The target is a phosphopantetheine attachment site from Actinomycetes, possibly one domain of a longer protein. Such domains carry a phosphopantetheine arm on a conserved serine, which the sequence motif places here at Ser58.

Target sequence: MIDTSTGSTPQPAFDPAPRQPTAESLARWLVQHVAAYTRLSADAIDRTAPLTGYGLDSVAALSLCGDIEDEFDLAVEPTVAWDHPTVEALVAYLLDALGPRPETA

The site lies mostly on helices. Leu62, Val59, Cys65 and Trp82 offer greasy surface, extended by Ala75, Val76 and Pro78 in a nearby loop. Around it sits a strongly acidic rim: Asp57, Asp67, Glu69 and Asp70.

The binder is a 72-residue minibinder.

Starting binder: SPDEEMKRELAKLAERLRSFMARGLLTDEFLESLYRELDEGRKRYQDNEEIREMYKELMDMIKDYRKAKRAQ

Predicted complex (target, then binder):
């Protein structure tokens, strides 16, 4: 005997990304954007490798800074990708710029 | 499509370029690199006149800004 219950099961509403990104969510966000600017697969981007090795140029740097300002409401200069030349370094910079989060390790 | 996405990215780049110029955040060296890169990108779009014109508009914005800045 099969019992069926009828109920509304609407799809979960998508919320915007949380205002408090984590190191991991920032790293993933950055990898996807760098991959798009350099026309590489996201899987090809090593978070510890220099971004200049992937051919990140001035157009891409300007695009990245604009995307950062749009997503996080944070003003950054286009040189940020040269000053912090890996995904890991950019994550550390962005976490610090968005607000300190002291953590016990 | 790739061409429609490129148009969207170039339009967004134009808005961002204007914003950075208004804030004085761009060095002459960065603008020189950007100009050269835009010219190279434009040459890759021989078959899309609209994309080529969008690249040219960006290049003209840079040229005009640099000319005005040197006249100061």
């Amino acid at each position: 005997m099969i019992d069926t219950s009828t109920g509304s099961t609407p799809q979960p509403a998508f919320d915007p990304a949380p205002r408090q990104p984590t190191a991991e969510s920032l790293a993933r966000w950055l990898v996807q954007h760098v991959a798009a600017y350099t026309r590489l697969s996201a899987d090809a981007i090593d978070r510890t490798a220099p971004l200049t090795g992937y051919g990140l140029d001035s157009v891409a740097a300007l695009s990245l800074c604009g995307d950062i300002e749009d997503e996080f409401d944070l003003a950054v200069e286009p040189t940020v990708a040269w000053d912090h030349p890996t995904v890991e370094a950019l994550v550390a910079y962005l976490l610090d710029a968005l607000g300190p989060r002291p953590e016990t390790a | 499509s790739p061409d429609e996405e490129m148009k969207r990215e170039l339009a967004k780049l134009a808005e961002r370029l204007r914003s950075f110029m208004a804030r004085g955040l761009l060095t002459d060296e960065f603008l020189e690199s950007l100009y050269r890169e835009l010219d190279e990108g434009r040459k890759r779009y021989q078959d899309n006149e609209e994309i080529r014109e969008m690249y040219k508009e960006l290049m003209d914005m840079i040229k005009d800004y640099r000319k005005a800045k040197r006249a100061q």

In its modelled complex, helix 1 of the binder set Leu13, Leu17 and Phe20 against the target's Leu62, while Arg16 and Arg23 met the acidic rim. Leu25 and Leu26, in the loop after helix 1, lay near Glu77 and Pro78. On helix 2, Phe30 and Leu34 covered more of the greasy surface, and Glu37 hydrogen-bonded at Ser58 and Val59. All of these structures, and every verdict on binding below, were computed; nothing was measured.

Each mutant was built on the best design so far, the incumbent, and compared with it.

### Mutant 1: R23Y, L26V, L34W

In terms of predicted binding, this trio was a large step backward from the incumbent, and the starting design stayed in place. Arg23 had formed a salt bridge with the target's Glu69, Leu26 had rested on Pro78, and Leu34 had covered Ser58 and Val59. The mutant's model settled on no dependable pose, so its new contacts cannot be read. Tyr23 could not replace the lost positive charge, which may have contributed, but the three mutations cannot be separated.

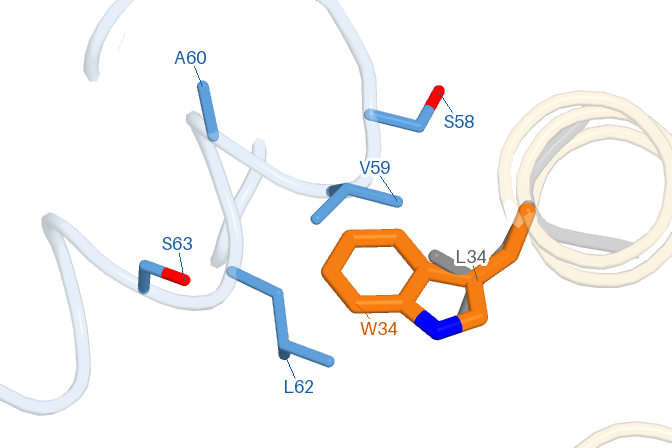
L34W laid onto the earlier design's pose, with the old side chain gray, the new one orange, and the target's Ser58, Val59, Ala60, Leu62 and Ser63 blue. Dashes in these pictures mark polar contacts in a single prediction; the description keeps to bonds found in a majority of the models.

### Mutant 2: R16H, L17M

Together, R16H and L17M appeared to improve predicted binding to the target, and both were carried forward. Arg16 had bridged Asp67 and Asp70 and hydrogen-bonded to the backbone of Ser63 and Gly66. His16 kept only its contact with Gly66 and a hydrogen bond to Asp67. Met17 still covered Leu62. Elsewhere, the binder's Lys12 gained a salt bridge with Asp67, Phe20 reached Glu69, and Leu25 reached Pro78. Perhaps the smaller His16 left Asp67 open to Lys12.

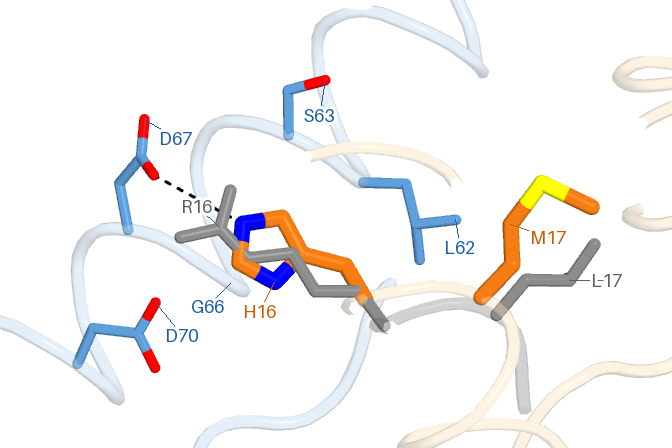
R16H and L17M beside the target's Leu62, Ser63, Gly66, Asp67 and Asp70.

### Mutant 3: K12R, F20L, F30L

In this variant, recognition of the target was predicted to be poorer than in the incumbent, which stayed. Arg12 preserved the salt bridge with Asp67. Leu20 kept Leu62 and Pro78 but lost Phe20's contacts with Cys65, Gly66 and Glu69. Leu30 kept only Pro78, where Phe30 had also met Ser58, Leu62 and Trp82. Met17 came away from Leu62. The smaller side chain at position 20 probably covered too little, though the share owed to each mutation is unknown.

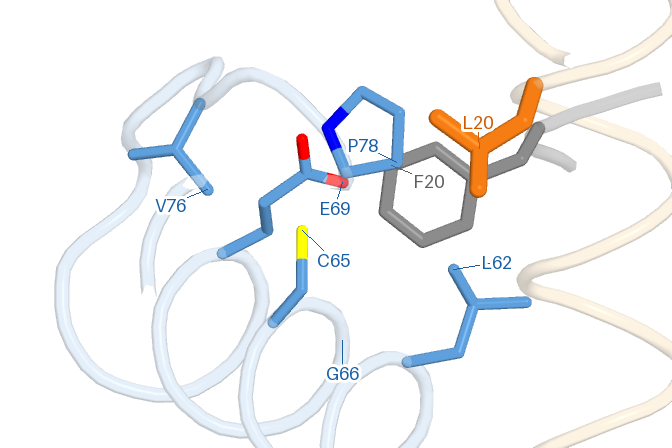
F20L near the target's Leu62, Cys65, Gly66, Glu69, Val76 and Pro78.

### Mutant 4: E9D, M17L, E37K

With these three mutations present, the binder's hold on the target was predicted to loosen, and none was kept. Glu9 had paired with the target's Arg39; Asp9, one carbon shorter, made no steady contact. Leu17 still covered Leu62. Glu37 had sat uncomfortably close to Asp57, yet it hydrogen-bonded to Ser58 and to the backbone of Ser58 and Val59. Lys37 kept only contact with Asp57. Ser33 gained a hydrogen bond to Ser58, while Leu34 lost Leu62. Easing the charge clash probably did not repay the lost hydrogen bonds.

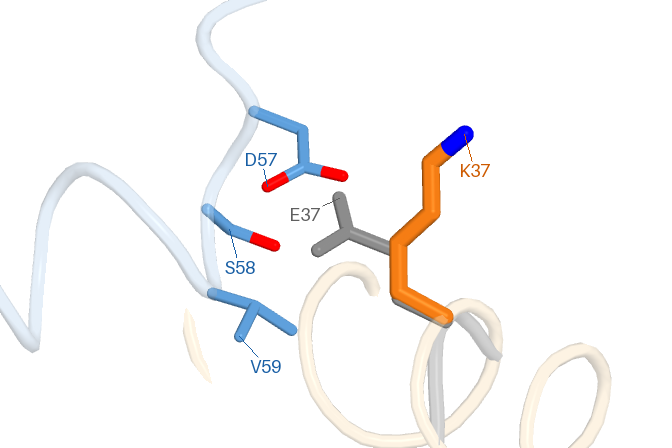
E37K, with the old binder laid onto the new pose, beside the target's Asp57, Ser58 and Val59.

### Mutant 5: F20L, L25W, S33H

Where these mutations were made, the binder's predicted affinity slipped, and the incumbent stayed. Leu20 held Leu62, Cys65 and Pro78 but lost Gly66 and Glu69. Trp25 met Ala75, Val76 and Glu77 instead of Pro78. His33, like Ser33, only grazed Ser58. Leu26 also lost Pro78, and His16 lost its hydrogen bond to Asp67. The bulk of Trp25 may have disturbed the loop's fit against Pro78.

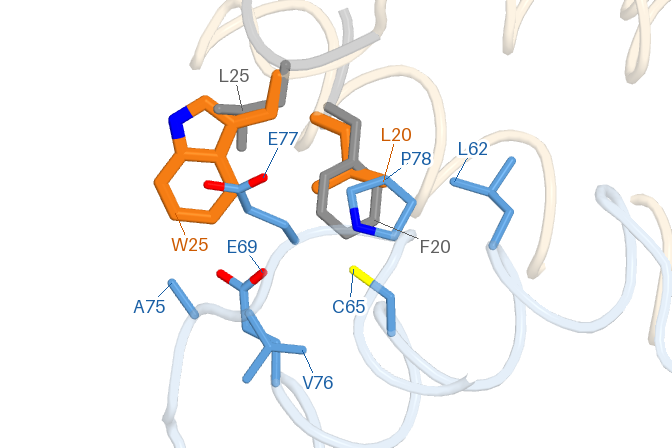
F20L and L25W around the target's Leu62, Cys65, Glu69, Ala75, Val76, Glu77 and Pro78.

### Mutant 6: E9M, L25H, E37R

The predicted grip of this variant loosened greatly, and the incumbent stayed. Met9 gave up the salt bridge with Arg39 for contact with the target's Tyr37. His25 remained against Pro78. Arg37 merely brushed Asp57, Ser58 and Val59, with none of Glu37's hydrogen bonds. Lys12 added a salt bridge with Asp70 and Ser33 a hydrogen bond to Ser58, but His16 lost Asp67 and Met17 lost Leu62. A positive charge near Asp57 again seemed a poor exchange for Glu37's hydrogen bonds.

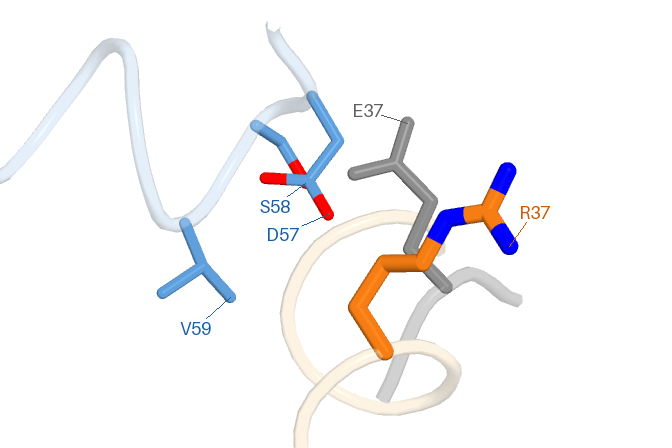
E37R beside the target's Asp57, Ser58 and Val59.

### Mutant 7: L26Y, L34F

In terms of predicted binding, this pair was a large step backward from the incumbent, which stayed. Leu26 had rested on Pro78, and Leu34 had filled a patch formed by Ser58, Val59 and Leu62. No trustworthy pose emerged, so the new contacts are unknown. Both replacements are bulkier, and one or both may have fitted poorly.

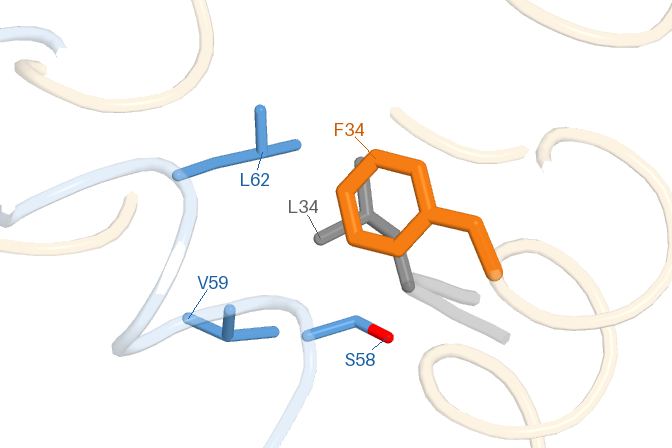
L34F near the target's Ser58, Val59 and Leu62.

### Mutant 8: E9W, L13T, H16S

This combination appeared to impair predicted binding severely, and it was set aside. Trp9 covered the target's Tyr37, Val59 and Ala60 in place of the salt bridge with Arg39. Thr13 left Leu62 for Val59 and hydrogen-bonded to Ser63, partly through its own backbone. Ser16 touched Leu62 but lost Gly66 and the hydrogen bond to Asp67. Ser16 was probably too short to serve the acidic rim, though the other two mutations may share the blame.

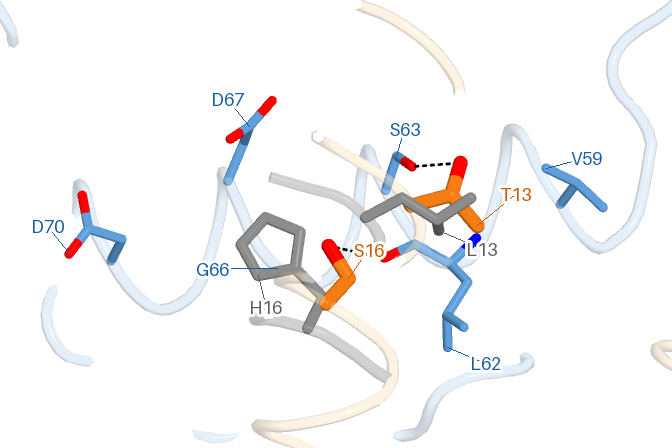
L13T and H16S among the target's Val59, Leu62, Ser63, Gly66, Asp67 and Asp70.

### Mutant 9: F20L, L34Y, E37D

In this variant, recognition of the target was predicted to be far poorer than in the incumbent, which stayed. The mutations fell on three contact points: Phe20 over Leu62, Cys65 and Pro78; Leu34 over Ser58, Val59 and Leu62; and Glu37 with its hydrogen bonds. The model gave no reliable pose. Asp37 kept the negative charge but was shorter, so it may have reached less well; the individual effects remain unresolved.

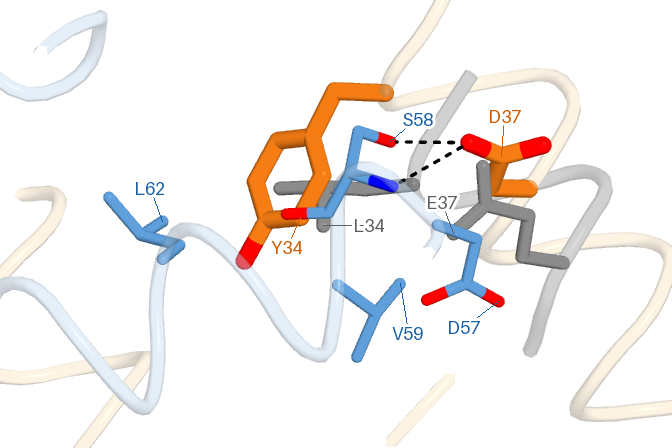
L34Y and E37D beside the target's Asp57, Ser58, Val59 and Leu62.

### Mutant 10: K12H, H16R, R23W

With these mutations present, the binder's hold was predicted to loosen greatly, and the incumbent stayed. Lys12 had bridged Asp67, His16 had hydrogen-bonded to it, and Arg23 had bridged Glu69. H16R restored the starting residue. Again no pose could be trusted. Trp23 carried no charge to answer Glu69, a plausible part of the loss, but the mutations were not tested apart.

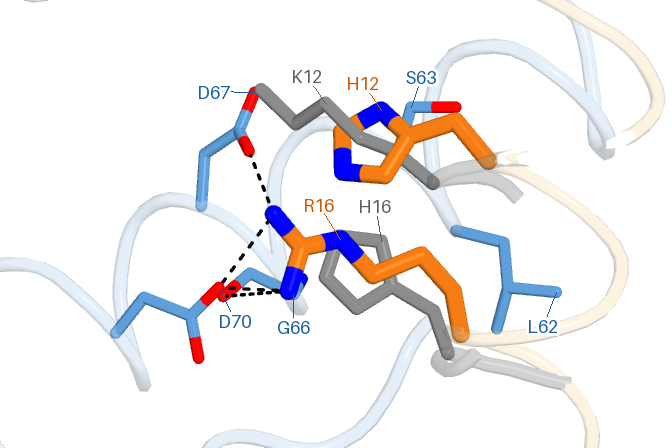
K12H and H16R facing the target's Leu62, Ser63, Gly66, Asp67 and Asp70.

### Mutant 11: E15R, F30L, E49P

Where these mutations were made, predicted affinity climbed, and all three were carried forward. Glu15 had stood near Asp70, like charge against like; Arg15 formed a salt bridge with it. Leu30 kept Pro78 and Trp82 but lost Ser58 and Leu62. Position 49, on helix 3, had no steady contact before or after. Leu13 and Met17 lost Leu62, and His16 lost its hydrogen bond to Asp67. Turning a repulsion into an attraction at position 15 may have outweighed these losses.

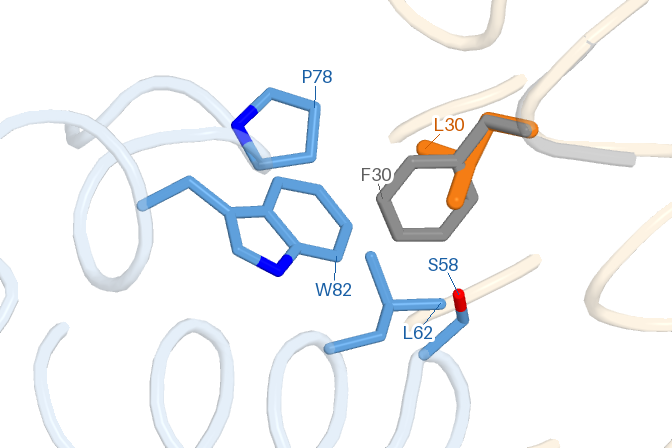
F30L near the target's Ser58, Leu62, Pro78 and Trp82.

### Mutant 12: F20S, L25Y, S33T

The predicted grip of this variant loosened, and the incumbent stayed. Ser20 only skimmed Leu62 and Pro78, where Phe20 had also covered Cys65 and Glu69. Tyr25 held Pro78 and added Val76 and Glu77. Thr33 stayed at the edge of Ser58. Leu13 and Met17 regained Leu62, but Leu26 lost Pro78. A small polar side chain at position 20 probably left greasy surface uncovered.

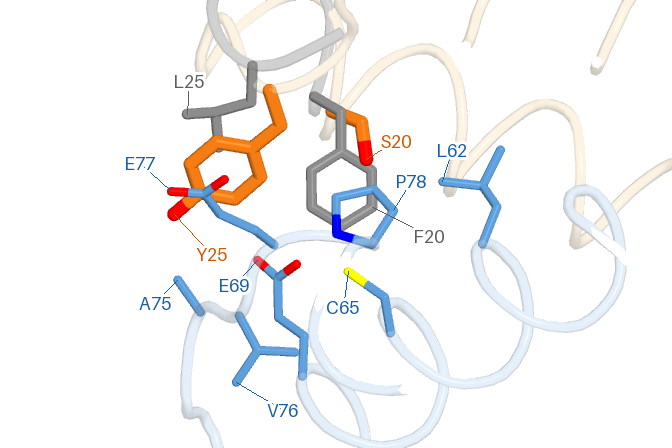
F20S and L25Y around the target's Leu62, Cys65, Glu69, Ala75, Val76, Glu77 and Pro78.

### Mutant 13: R15F, S33D, L34I

In terms of predicted binding, this set was neither a gain nor a loss relative to the incumbent, which stayed. Phe15 lost the salt bridge with Asp70 and found no steady contact. Asp33 only skirted Ser58. Ile34 kept Ser58 and Val59 but lost Leu62, while His16 gained contact with Asp70. The contacts do not explain why these losses cost so little.

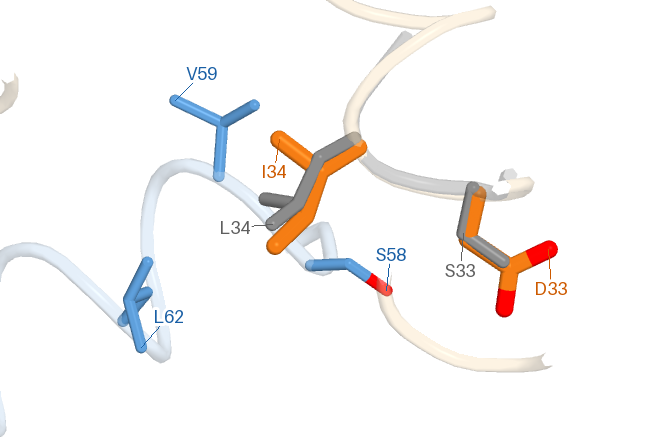
S33D and L34I beside the target's Ser58, Val59 and Leu62.

### Mutant 14: D3E, H16Y, Q46S

These mutations together appeared to improve predicted binding, and all were carried forward. His16 had touched Gly66 and hydrogen-bonded to its backbone and to Asp70. Tyr16 spread over Ser63, Gly66, Asp67 and Asp70 and hydrogen-bonded to both aspartates. Positions 3 and 46 made no steady contact before or after. The larger, still polar Tyr16 is the likeliest source of the gain, though it was not tested alone.

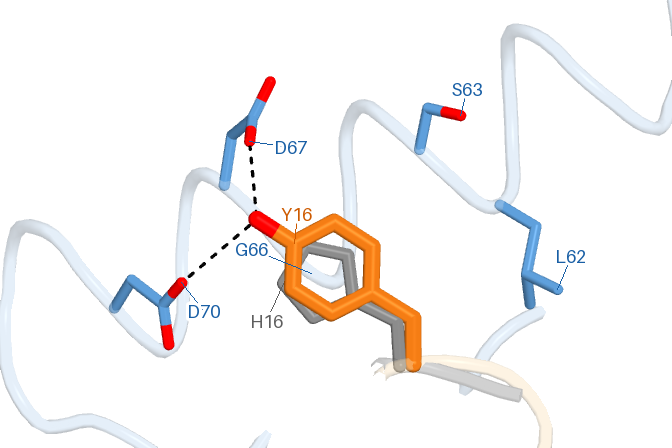
H16Y among the target's Leu62, Ser63, Gly66, Asp67 and Asp70.

### Mutant 15: Y16K, M54Q

In this variant, recognition of the target was predicted to be poorer than in the incumbent, which stayed. Lys16 formed a salt bridge with Asp70 and hydrogen-bonded to the backbone of Gly66, but lost Tyr16's contacts with Ser63 and Asp67. Position 54, on helix 3, touched nothing steadily in either design. The added charge probably did not make up for the lost aromatic coverage.

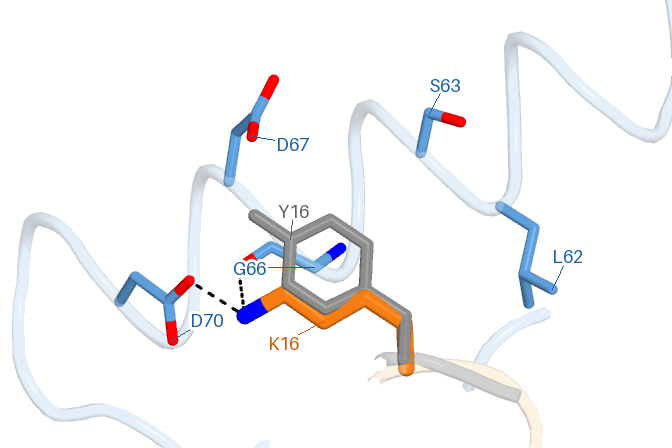
Y16K facing the target's Leu62, Ser63, Gly66, Asp67 and Asp70.

### Mutant 16: Y16K, F20I, L34W

With these mutations present, the binder's hold was predicted to loosen greatly, and the incumbent stayed. Three contact residues changed at once: Tyr16 at the acidic rim, Phe20 over Leu62, Cys65, Glu69 and Pro78, and Leu34 over Ser58, Val59 and Leu62. No dependable pose resulted. Ile20 lacked Phe20's aromatic ring and Trp34 was much bulkier than leucine; either may have added to the harm.

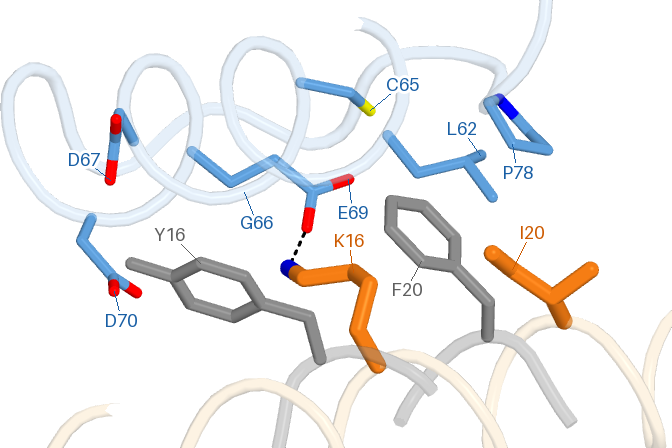
Y16K and F20I near the target's Leu62, Cys65, Gly66, Asp67, Glu69, Asp70 and Pro78.

### The best design

The best design overall was mutant 14, predicted to bind far better than the starting binder. It differed by D3E, E15R, R16Y, L17M, F30L, Q46S and E49P.

Final binder: SPEEEMKRELAKLARYMRSFMARGLLTDELLESLYRELDEGRKRYSDNPEIREMYKELMDMIKDYRKAKRAQ

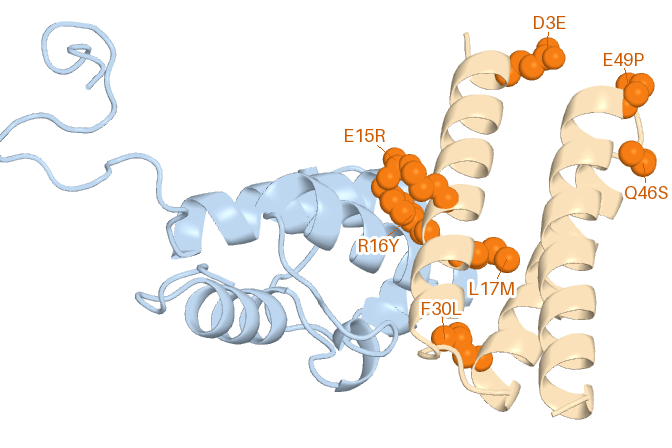
The whole final complex, target pale blue and binder pale orange, with the side chains that differ from the start as orange spheres.

### What this target wants from a binder

The predictions favored a greasy center flanked by well-placed polar groups. At position 20 they favored phenylalanine over Leu62, Cys65 and Pro78: every mutant with leucine, isoleucine or serine there fared worse, though always alongside other mutations. Position 34 suited a mid-sized aliphatic residue. Leucine stayed throughout, isoleucine appeared in a mutant that held level, and phenylalanine, tyrosine and tryptophan appeared only in large losses. Position 30 accepted leucine against Pro78 and Trp82. In the loop, leucines at 25 and 26 were never bettered.

Against the acidic rim, the predictions favored Lys12 for Asp67 and Arg23 for Glu69. Arg15 could pair with Asp70, but its value is uncertain, since a mutant without it did equally well. At position 16, tyrosine looked best, combining coverage with hydrogen bonds; more positive charge there was no substitute.

Glu37 is the exception to simple charge matching. Despite nearby Asp57, its hydrogen bonds at Ser58 and Val59 seemed worth keeping, as lysine, arginine and aspartate all appeared in losing mutants. What the predictions advise against is shrinking Phe20, crowding position 34, or trading Glu37 for a positive charge.